A protein surface that mixes oily and charged side chains poses a chemical problem: a binder has to cover the nonpolar groups without taking water from polar groups and leaving them unpartnered. The site studied here was such a surface, a largely helical face of the receptor kinase-like protein Xa21 from Jatropha curcas, and the binder was a miniprotein of 92 residues. All structures and binding outcomes below were computed predictions, and none was measured in an experiment.

The target sequence, which may be a single domain of the protein: MSNLRIAEYGLGSKVSTKGDIYSYGILLLEMITRKRPTDDMFKEGLNLRKFVESALPNEVSEVADPILLQEGGQSNDRIMIECLISILEIGISCSAELPTDRMDISDAAIEHCLIRDKLKDI

The starting binder: EEEEEEEESFEYIKRQISETFNLDSEKNRNVASLFFQLLEEAAKNPHGMKYNVELFDKFREELAKLSNRDKIIFLLYISLFILEVLLPKEKQ

The predicted pose of the binder on its target:
């Protein structure tokens, strides 16, 4: 299991931790899509979060970095795609417009560990 | 010592990569080397959430040579490391 001290990290000891979870959410989206929040396509009310959110879950290939979805895989590609969707959903939850709607840092870490553990079992 | 637990988290992640991937493979070693460089640079600038875009692009190029499973596992470990940097540095 994870050796991260997730229960200990729930204390919220820094003033900027809520802003940090938002930036973390945006970073997740950037890493998987290979699109920066400042990309020229993000204008007129469209942002990276909406770009990703509108494509999930059925059109993840429209937004994800093609390198992550190489079509040479076969029978277990569905599991890989589901994992990418799950990671992107964490990013969306962390970057909600209202701070009270955002996923907590501790919950984000738990969700990532669950995804990792699922993949190590296959 | 308790201050070593932050270094143990970094070493824990390195150990997990070593146990998950066969590093006798040059391909896996190349990806892991770039991954460790990304982690070391991120650790130097925790407040900025800064990462080296050029180094990350090199990492993606080498990552593309791996199976889809291995690609996603590496991304999950990057994500977990960043979360570790973001979490409050609390001691018991």
């Amino acid at each position: 299991m994870s050796n991260l001290r997730i229960a200990e990290y729930g204390l919220g000891s820094k003033v900027s931790t809520k802003g940090d979870i938002y930036s973390y959410g945006i970073l997740l989206l950037e890493m998987i899509t290979r699109k920066r929040p400042t990309d020229d396509m993000f204008k007129e009310g469209l942002n990276l979060r909406k770009f990703v959110e509108s494509a999930l879950p059925n059109e993840v290939s429209e937004v994800a970095d093609p390198i992550l979805l190489q079509e040479g895989g076969q029978s277990n590609d569905r599991i890989m795609i589901e994992c990418l969707i799950s990671i992107l959903e964490i990013g969306i939850s962390c970057s909600a417009e209202l701070p009270t709607d955002r996923m907590d840092i501790s919950d984000a870490a738990i969700e990532h560990c669950l995804i990792r553990d699922k993949l190590k079992d296959i | 010592e308790e201050e070593e637990e932050e270094e143990e988290s970094f070493e824990y992640i390195k150990r997990q990569i070593s146990e998950t991937f066969n590093l006798d493979s040059e391909k896996n070693r190349n990806v892991a080397s770039l991954f460790f460089q990304l982690l070391e640079e991120a650790a130097k600038n925790p407040h900025g959430m800064k990462y080296n875009v050029e180094l990350f692009d090199k990492f993606r190029e080498e990552l593309a040579k791996l199976s889809n499973r291995d690609k996603i596992i590496f991304l999950l470990y990057i994500s977990l490391f960043i979360l570790e940097v973001l979490l409050p540095k609390e001691k018991q």

The binder met the target mainly through its third and fourth helices. The starting design served as the first lead, and each variant was made from the current lead and compared with it.

The first variant had serine in place of Leu83, a fourth-helix residue that rested against the target's Tyr24, Ile105, Ala108 and Ala109. The mutation was predicted to diminish binding and was dropped. The variant could not be placed reliably on the target, but a small, polar serine would probably leave this nonpolar patch poorly covered.

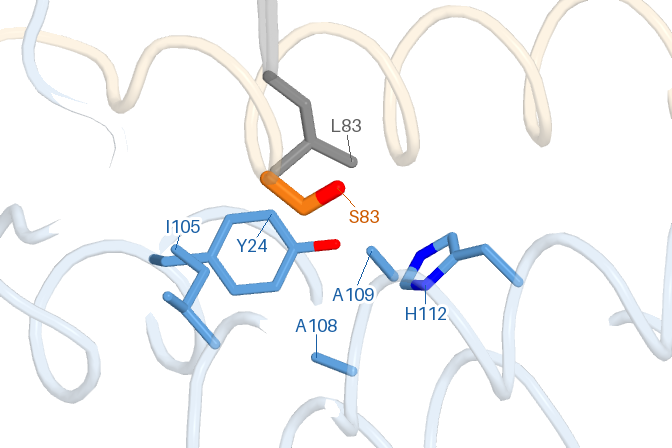
Serine (orange) in place of the binder's Leu83 (gray), with the target's Tyr24, Ile105, Ala108, Ala109 and His112 in blue. Throughout, dashed lines are the polar contacts of just the one model drawn; only those that persist from model to model count as bonds in the text.

The next variant combined phenylalanine in place of Arg60, leucine in place of Phe74 and tyrosine in place of Leu76. Arg60, in the third helix, formed a salt bridge with target Asp65 and a hydrogen bond to the backbone of target Met31, while lying against the like-charged target Arg34. Phe74 had no lasting contact, and Leu76 touched the target's Ile87, His112, Ile115 and Arg116. This variant was predicted to bind more tightly and became the current lead.

In a shifted pose, Phe60 lay against the target's Arg34 and Leu68. Tyr76 left target Ile87 but reached target Leu119 and hydrogen-bonded to the backbone of target His112. Relief of charge repulsion and the new hydrogen bond may both have helped, though their contributions could not be separated.

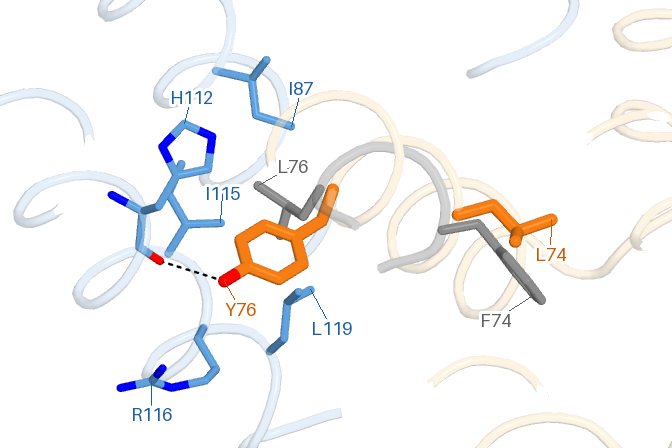
Tyrosine in place of Leu76 and leucine in place of Phe74, with the target's Ile87, His112, Ile115, Arg116 and Leu119.

Isoleucine was then put in place of Pro88, which sat late in the fourth helix and only grazed the target's Thr17 and Ile105. The mutation was predicted to boost binding greatly and was carried forward. Ile88 itself had no consistent partner, but the binder shifted, bringing its His47 against target Ser23 and its Leu86 against target Asp20 and Tyr24. Proline lacks the backbone amide hydrogen that a helix uses for hydrogen bonding, so replacing it may have steadied the helix and positioned its neighbours better.

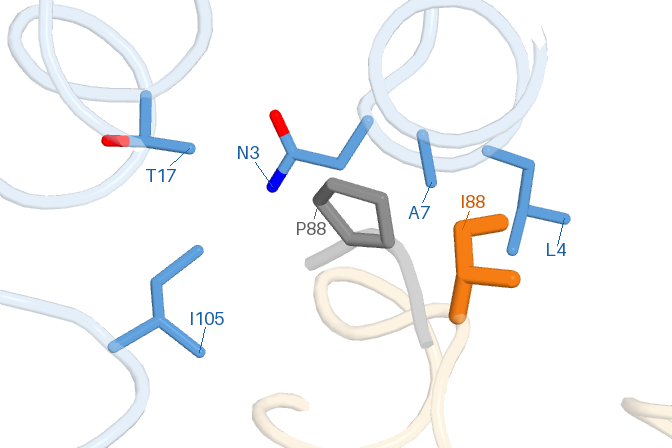
Isoleucine in place of Pro88, with the target's Asn3, Leu4, Ala7, Thr17 and Ile105.

Another variant carried leucine in place of Ala64, arginine in place of Lys71 and methionine in place of Leu86. Ala64 touched target Ile67, Lys71 hydrogen-bonded to that residue's backbone and to target Gln70, and Leu86 lay on target Asp20 and Tyr24. The variant was predicted to bind far more weakly and was discarded. No dependable pose emerged. All three replacements were bulkier or longer, so crowding was plausible, but no single one could be blamed.

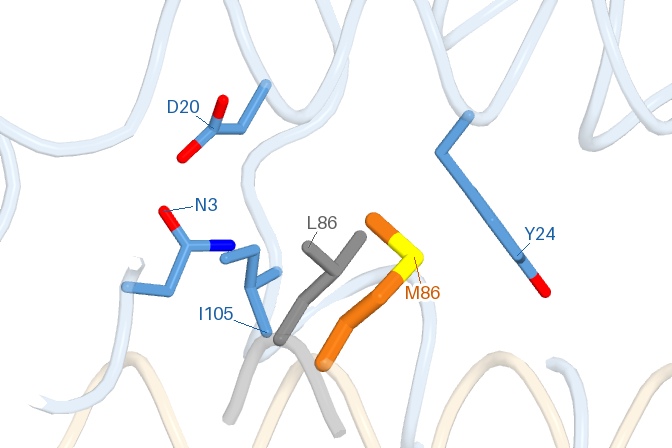
Methionine in place of Leu86, with the variant laid onto the earlier pose beside the target's Asn3, Asp20, Tyr24 and Ile105.

Next came phenylalanine in place of Leu83, which now contacted the target's Tyr24, Ala108, Ala109 and His112. This was predicted to diminish binding, and leucine stayed. The ring reached target Ile105 but lost target Tyr24, and as the binder moved, its Ser79 lost a backbone hydrogen bond to that tyrosine. Nonpolar character alone was apparently insufficient, perhaps because a flat ring fitted less well than a branched chain.

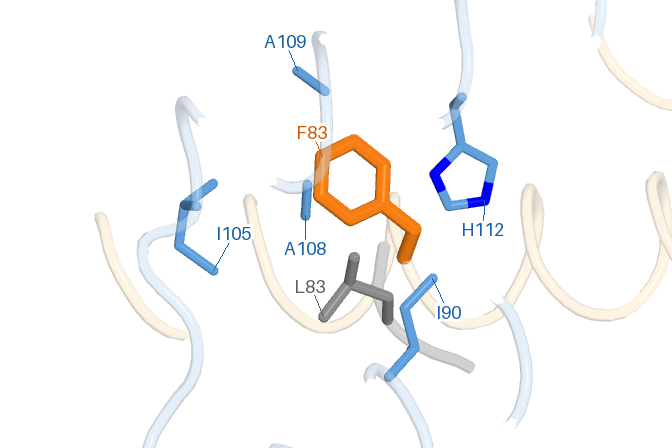
Phenylalanine in place of Leu83, with the old binder laid onto the new pose near the target's Ile105, Ala108, Ala109 and His112.

Alanine in place of Glu5, valine in place of Ile88 and glycine in place of Lys91 altered binder residues that had no regular contact with the target. Predicted binding was about the same, and the current lead was retained. The new residues also stayed clear of the target, although the pose moved. The tolerance of valine fitted the idea that position 88 had gained mainly from losing proline.

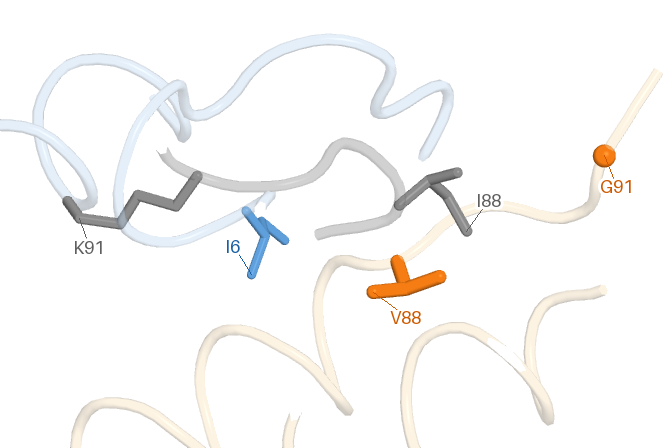
Glycine in place of Lys91 and valine in place of Ile88, with the old binder laid onto the new pose and the target's Ile6 shown.

Glycine was tried in place of Leu75, which lay against the target's Met31 and Leu68 from the fourth helix. The variant was predicted to bind much more weakly and was rejected. Its position on the target was uncertain. Glycine removes the side chain and makes a helix more flexible, and either effect could have undermined this nonpolar contact.

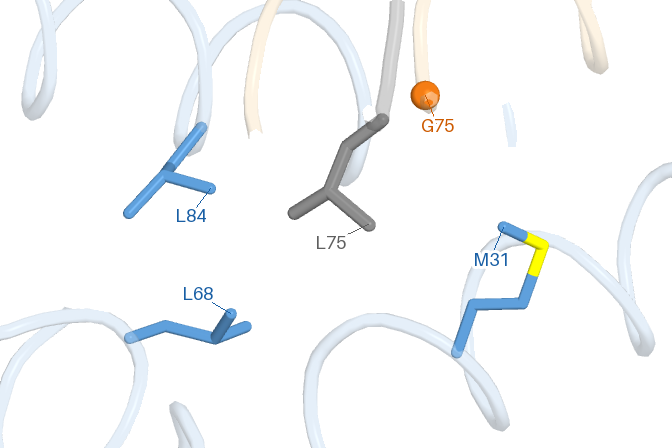
Glycine in place of Leu75, with the target's Met31, Leu68 and Leu84.

Histidine in place of Leu83 again changed the residue facing the target's Tyr24, Ala108, Ala109 and His112. It was predicted to diminish binding sharply and was not kept. His83 hydrogen-bonded to the backbone of target Ile105, but lost target Tyr24 and Ala108 in a shifted pose. The bond probably did not repay the cost of burying a polar ring in a patch suited to leucine.

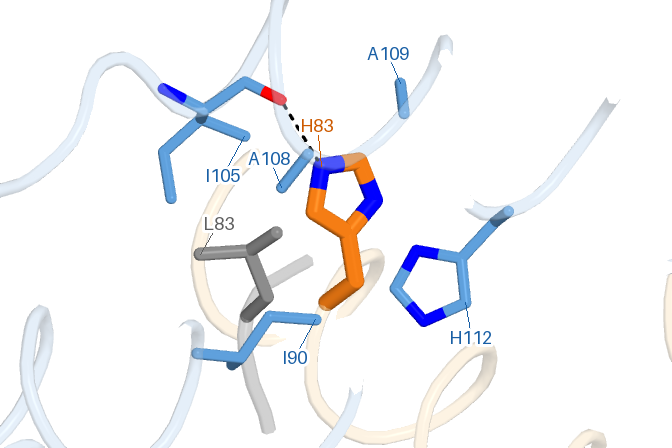
Histidine in place of Leu83, with the old binder laid onto the new pose near the target's Ile105, Ala108, Ala109 and His112.

The following variant had glutamine in place of Asp57, aspartate in place of Asn68 and tryptophan in place of Tyr76. Asp57 formed a salt bridge with target Arg34, Asn68 touched target Met80, and Tyr76 sat among the target's His112, Ile115, Arg116 and Leu119. Together the mutations were predicted to diminish binding greatly, so none was kept. Gln57 gave up the salt bridge, and Asp68 gained hydrogen bonds to the target backbone but came close to the negative charge of target Glu71. Trp76 kept the tyrosine's partners. Poorer charge pairing was a likely cause, though the larger ring could not be ruled out.

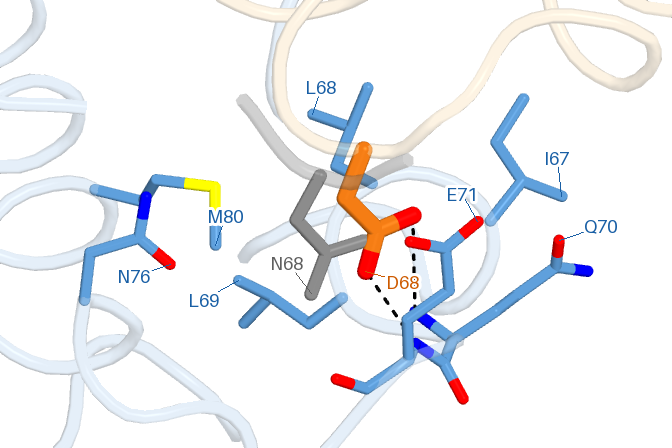
Aspartate in place of Asn68, with the target's Leu69, Gln70, Glu71 and Met80.

Glutamine in place of Leu80 was then combined with alanine in place of Leu86 and arginine in place of Lys91. Leu80 leaned on target His112, Leu86 covered target Asp20 and Tyr24, and Lys91 had no stable partner. This variant was predicted to bind far more weakly, leaving the lead unchanged. The pose shifted, and both Gln80 and Ala86 only brushed the target, which suggested that lost leucine packing was responsible.

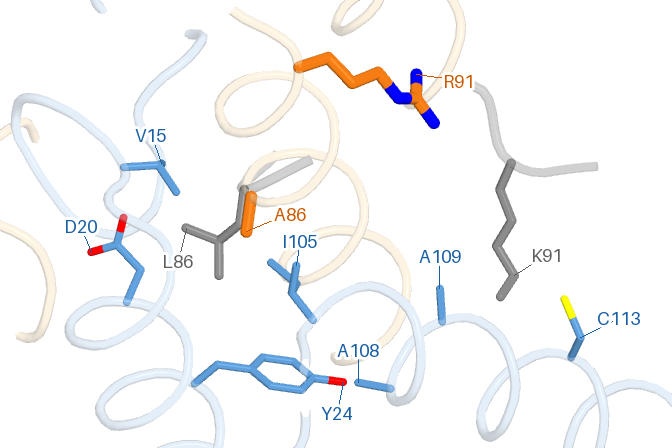
Alanine in place of Leu86 and arginine in place of Lys91, with the target's Val15, Asp20, Tyr24 and Ile105.

Leucine was put in place of Asn68, which touched target Met80 from the beginning of the fourth helix. The mutation was predicted to boost binding, and the variant became the current lead. The leucine kept that contact and added the target's Gly72, Asp77 and Ile81, while the binder shifted and its Ser79 gained a hydrogen bond to target Tyr24. A nonpolar side chain likely suited the methionine and isoleucine here better than an amide did.

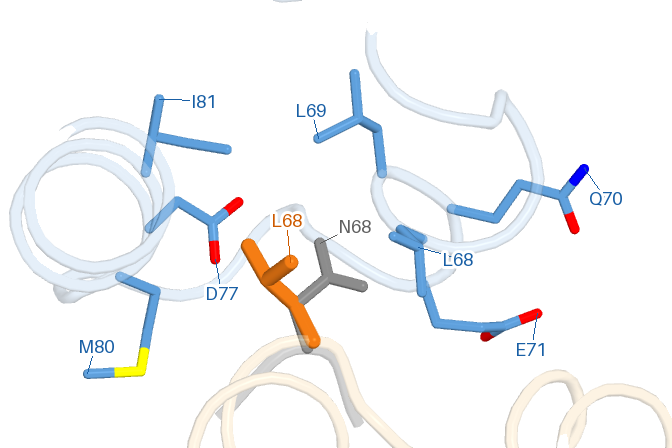
Leucine in place of the binder's Asn68, with the target's Glu71, Asp77, Met80 and Ile81.

Leucine was also tried in place of Phe60, whose ring spanned the target's Arg34 and Leu68. This variant was predicted to bind much more weakly, and phenylalanine remained. Leu60 still met target Arg34 but no longer reached target Leu68, and binder Ser79 lost its new hydrogen bond. The reach and flat face of the ring appeared to matter.

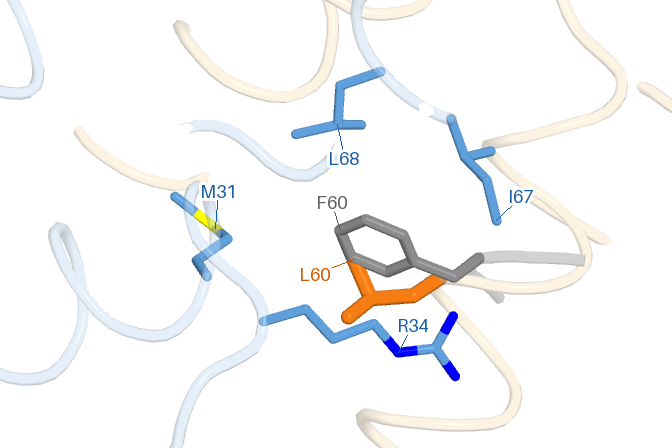
Leucine in place of Phe60, with the target's Met31, Arg34, Ile67 and Leu68.

Three fourth-helix mutations came together: isoleucine in place of Leu75, leucine in place of Tyr76 and leucine in place of Ile78. Leu75 touched the target's Met31 and Leu68, Tyr76 bonded to the backbone of target His112, and Ile78 rested on target Met31. The combination was predicted to diminish binding and was set aside. Ile75 moved to target Ile32, Leu76 lost both the hydrogen bond and target Leu119, and Leu78 scarcely reached target Met31. Any of these losses could have contributed, and even swaps between isomers came with different packing.

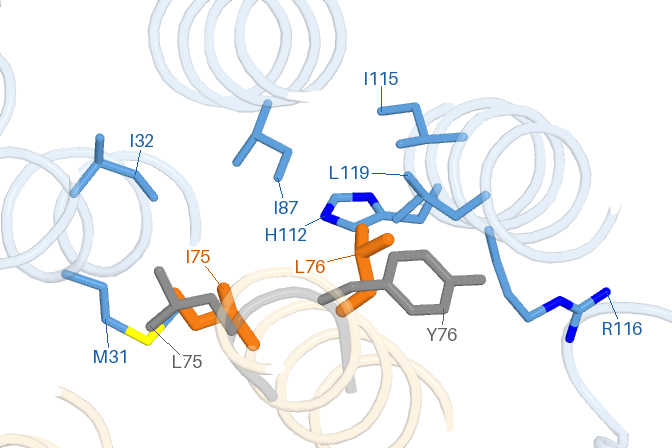
Leucine in place of Tyr76 and isoleucine in place of Leu75, with the target's Met31, Ile32, His112 and Leu119.

Lysine in place of Ile82 changed a fourth-helix residue lying on the target's Tyr24 and Leu27. Predicted binding was essentially unchanged, and isoleucine was kept. Although the pose moved, Lys82 touched the same residues. Its hydrocarbon stem probably stood in for isoleucine while its charged tip stayed in water.

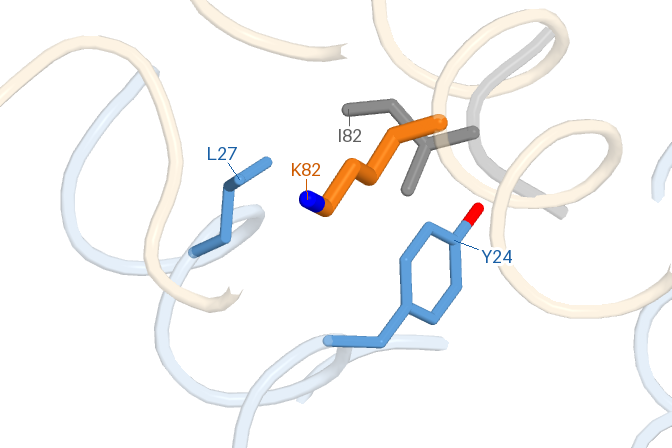
Lysine in place of Ile82, with the target's Tyr24 and Leu27.

A further variant had methionine in place of Pro46, glycine in place of Leu75 and arginine in place of Ile82. Pro46 was a loop residue without a persistent contact, Leu75 met target Met31 and Leu68, and Ile82 met target Tyr24 and Leu27. The variant was predicted to bind far more weakly and was dropped. It gave no trustworthy pose. Glycine at position 75 had done the same alone in an earlier lead, making it the likeliest cause.

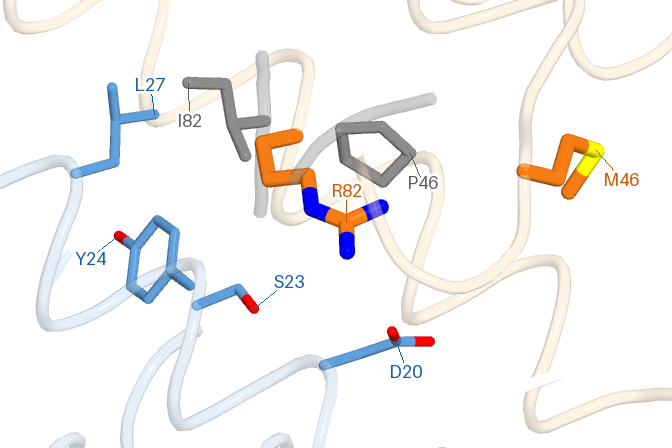
Arginine in place of Ile82 and methionine in place of Pro46, with the target's Asp20, Ser23, Tyr24 and Leu27.

Alanine in place of Ser9 and phenylalanine in place of Tyr12 were joined by phenylalanine in place of Ile78. The first two positions, in the first helix, had no sustained contact, while Ile78 touched target Met31. This variant was predicted to bind more tightly and became the current lead. Phe12 settled against the target's Asn3 and Leu4, Phe78 covered target Leu27 as well as Met31, and binder Glu84 gained a salt bridge with target Arg5. Broader packing by the rings was a reasonable explanation, but none of the mutations was tested alone.

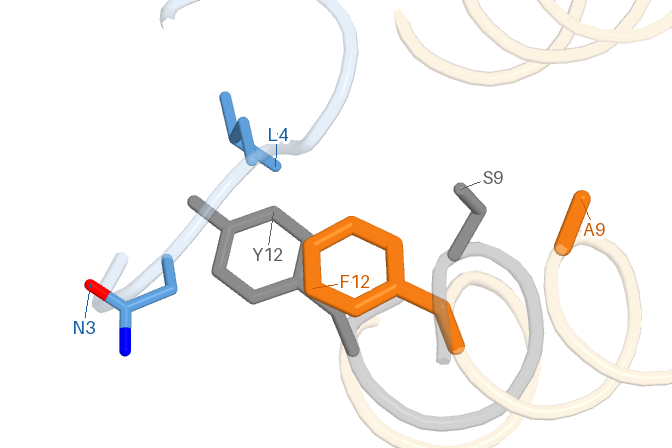
Phenylalanine in place of Tyr12 and alanine in place of Ser9, with the target's Asn3 and Leu4.

Glutamate in place of Gln16, lysine in place of Leu87 and glutamate in place of Lys91 followed. Of the old residues, only Leu87 had steady partners, the target's Ile6 and Ile105. The variant was predicted to bind about as tightly as the current lead and was not adopted. Lys87 kept target Ile105 but lost target Ile6, and the salt bridge from binder Glu84 disappeared, suggesting that these contacts were dispensable or their loss was offset.

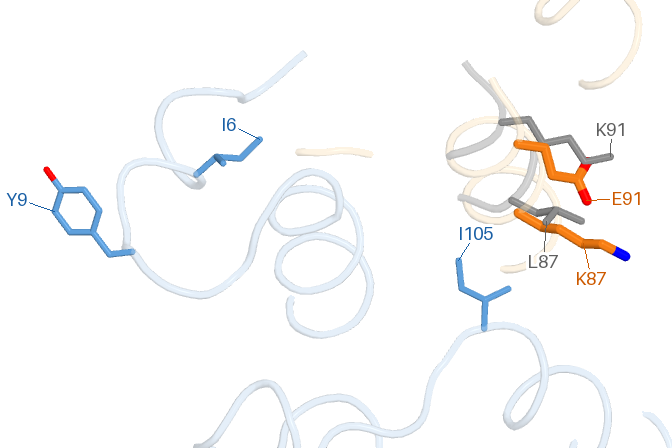
Lysine in place of Leu87 and glutamate in place of Lys91, with the target's Ile6, Tyr9 and Ile105.

The best design overall therefore differed from the start by Ala9, Phe12, Phe60, Leu68, Leu74, Tyr76, Phe78 and Ile88. It was predicted to bind far more tightly than the starting binder, and its interface was modelled with confidence.

Its sequence: EEEEEEEEAFEFIKRQISETFNLDSEKNRNVASLFFQLLEEAAKNPHGMKYNVELFDKFFEELAKLSLRDKIILLYYFSLFILEVLLIKEKQ

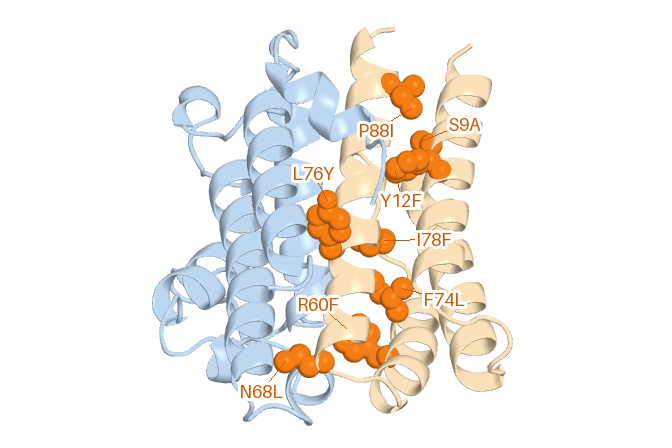
The whole final complex, with the target in pale blue, the binder in pale orange and side chains that differ from the start as orange spheres.

For this target, the predictions favored a fourth helix with a closely fitted nonpolar face. Leucine suited binder position 75 against target Met31 and Leu68, position 83 against target Tyr24, Ala108 and Ala109, and position 68 against target Met80 and Ile81. In the third helix, they favored phenylalanine at position 60, spanning target Arg34 and Leu68. Less direct evidence, from combined mutations, supported the binder's Tyr76 with its hydrogen bond to the target backbone, Phe12 and Phe78, leucines at 80 and 86, and Asp57 paired with target Arg34. Binder positions 82 and 87 tolerated lysine.

The predictions disfavored glycine at binder position 75, proline at 88, leucine at 60, and serine, histidine or phenylalanine at 83. More tentatively, they argued against placing a negative charge beside target Glu71.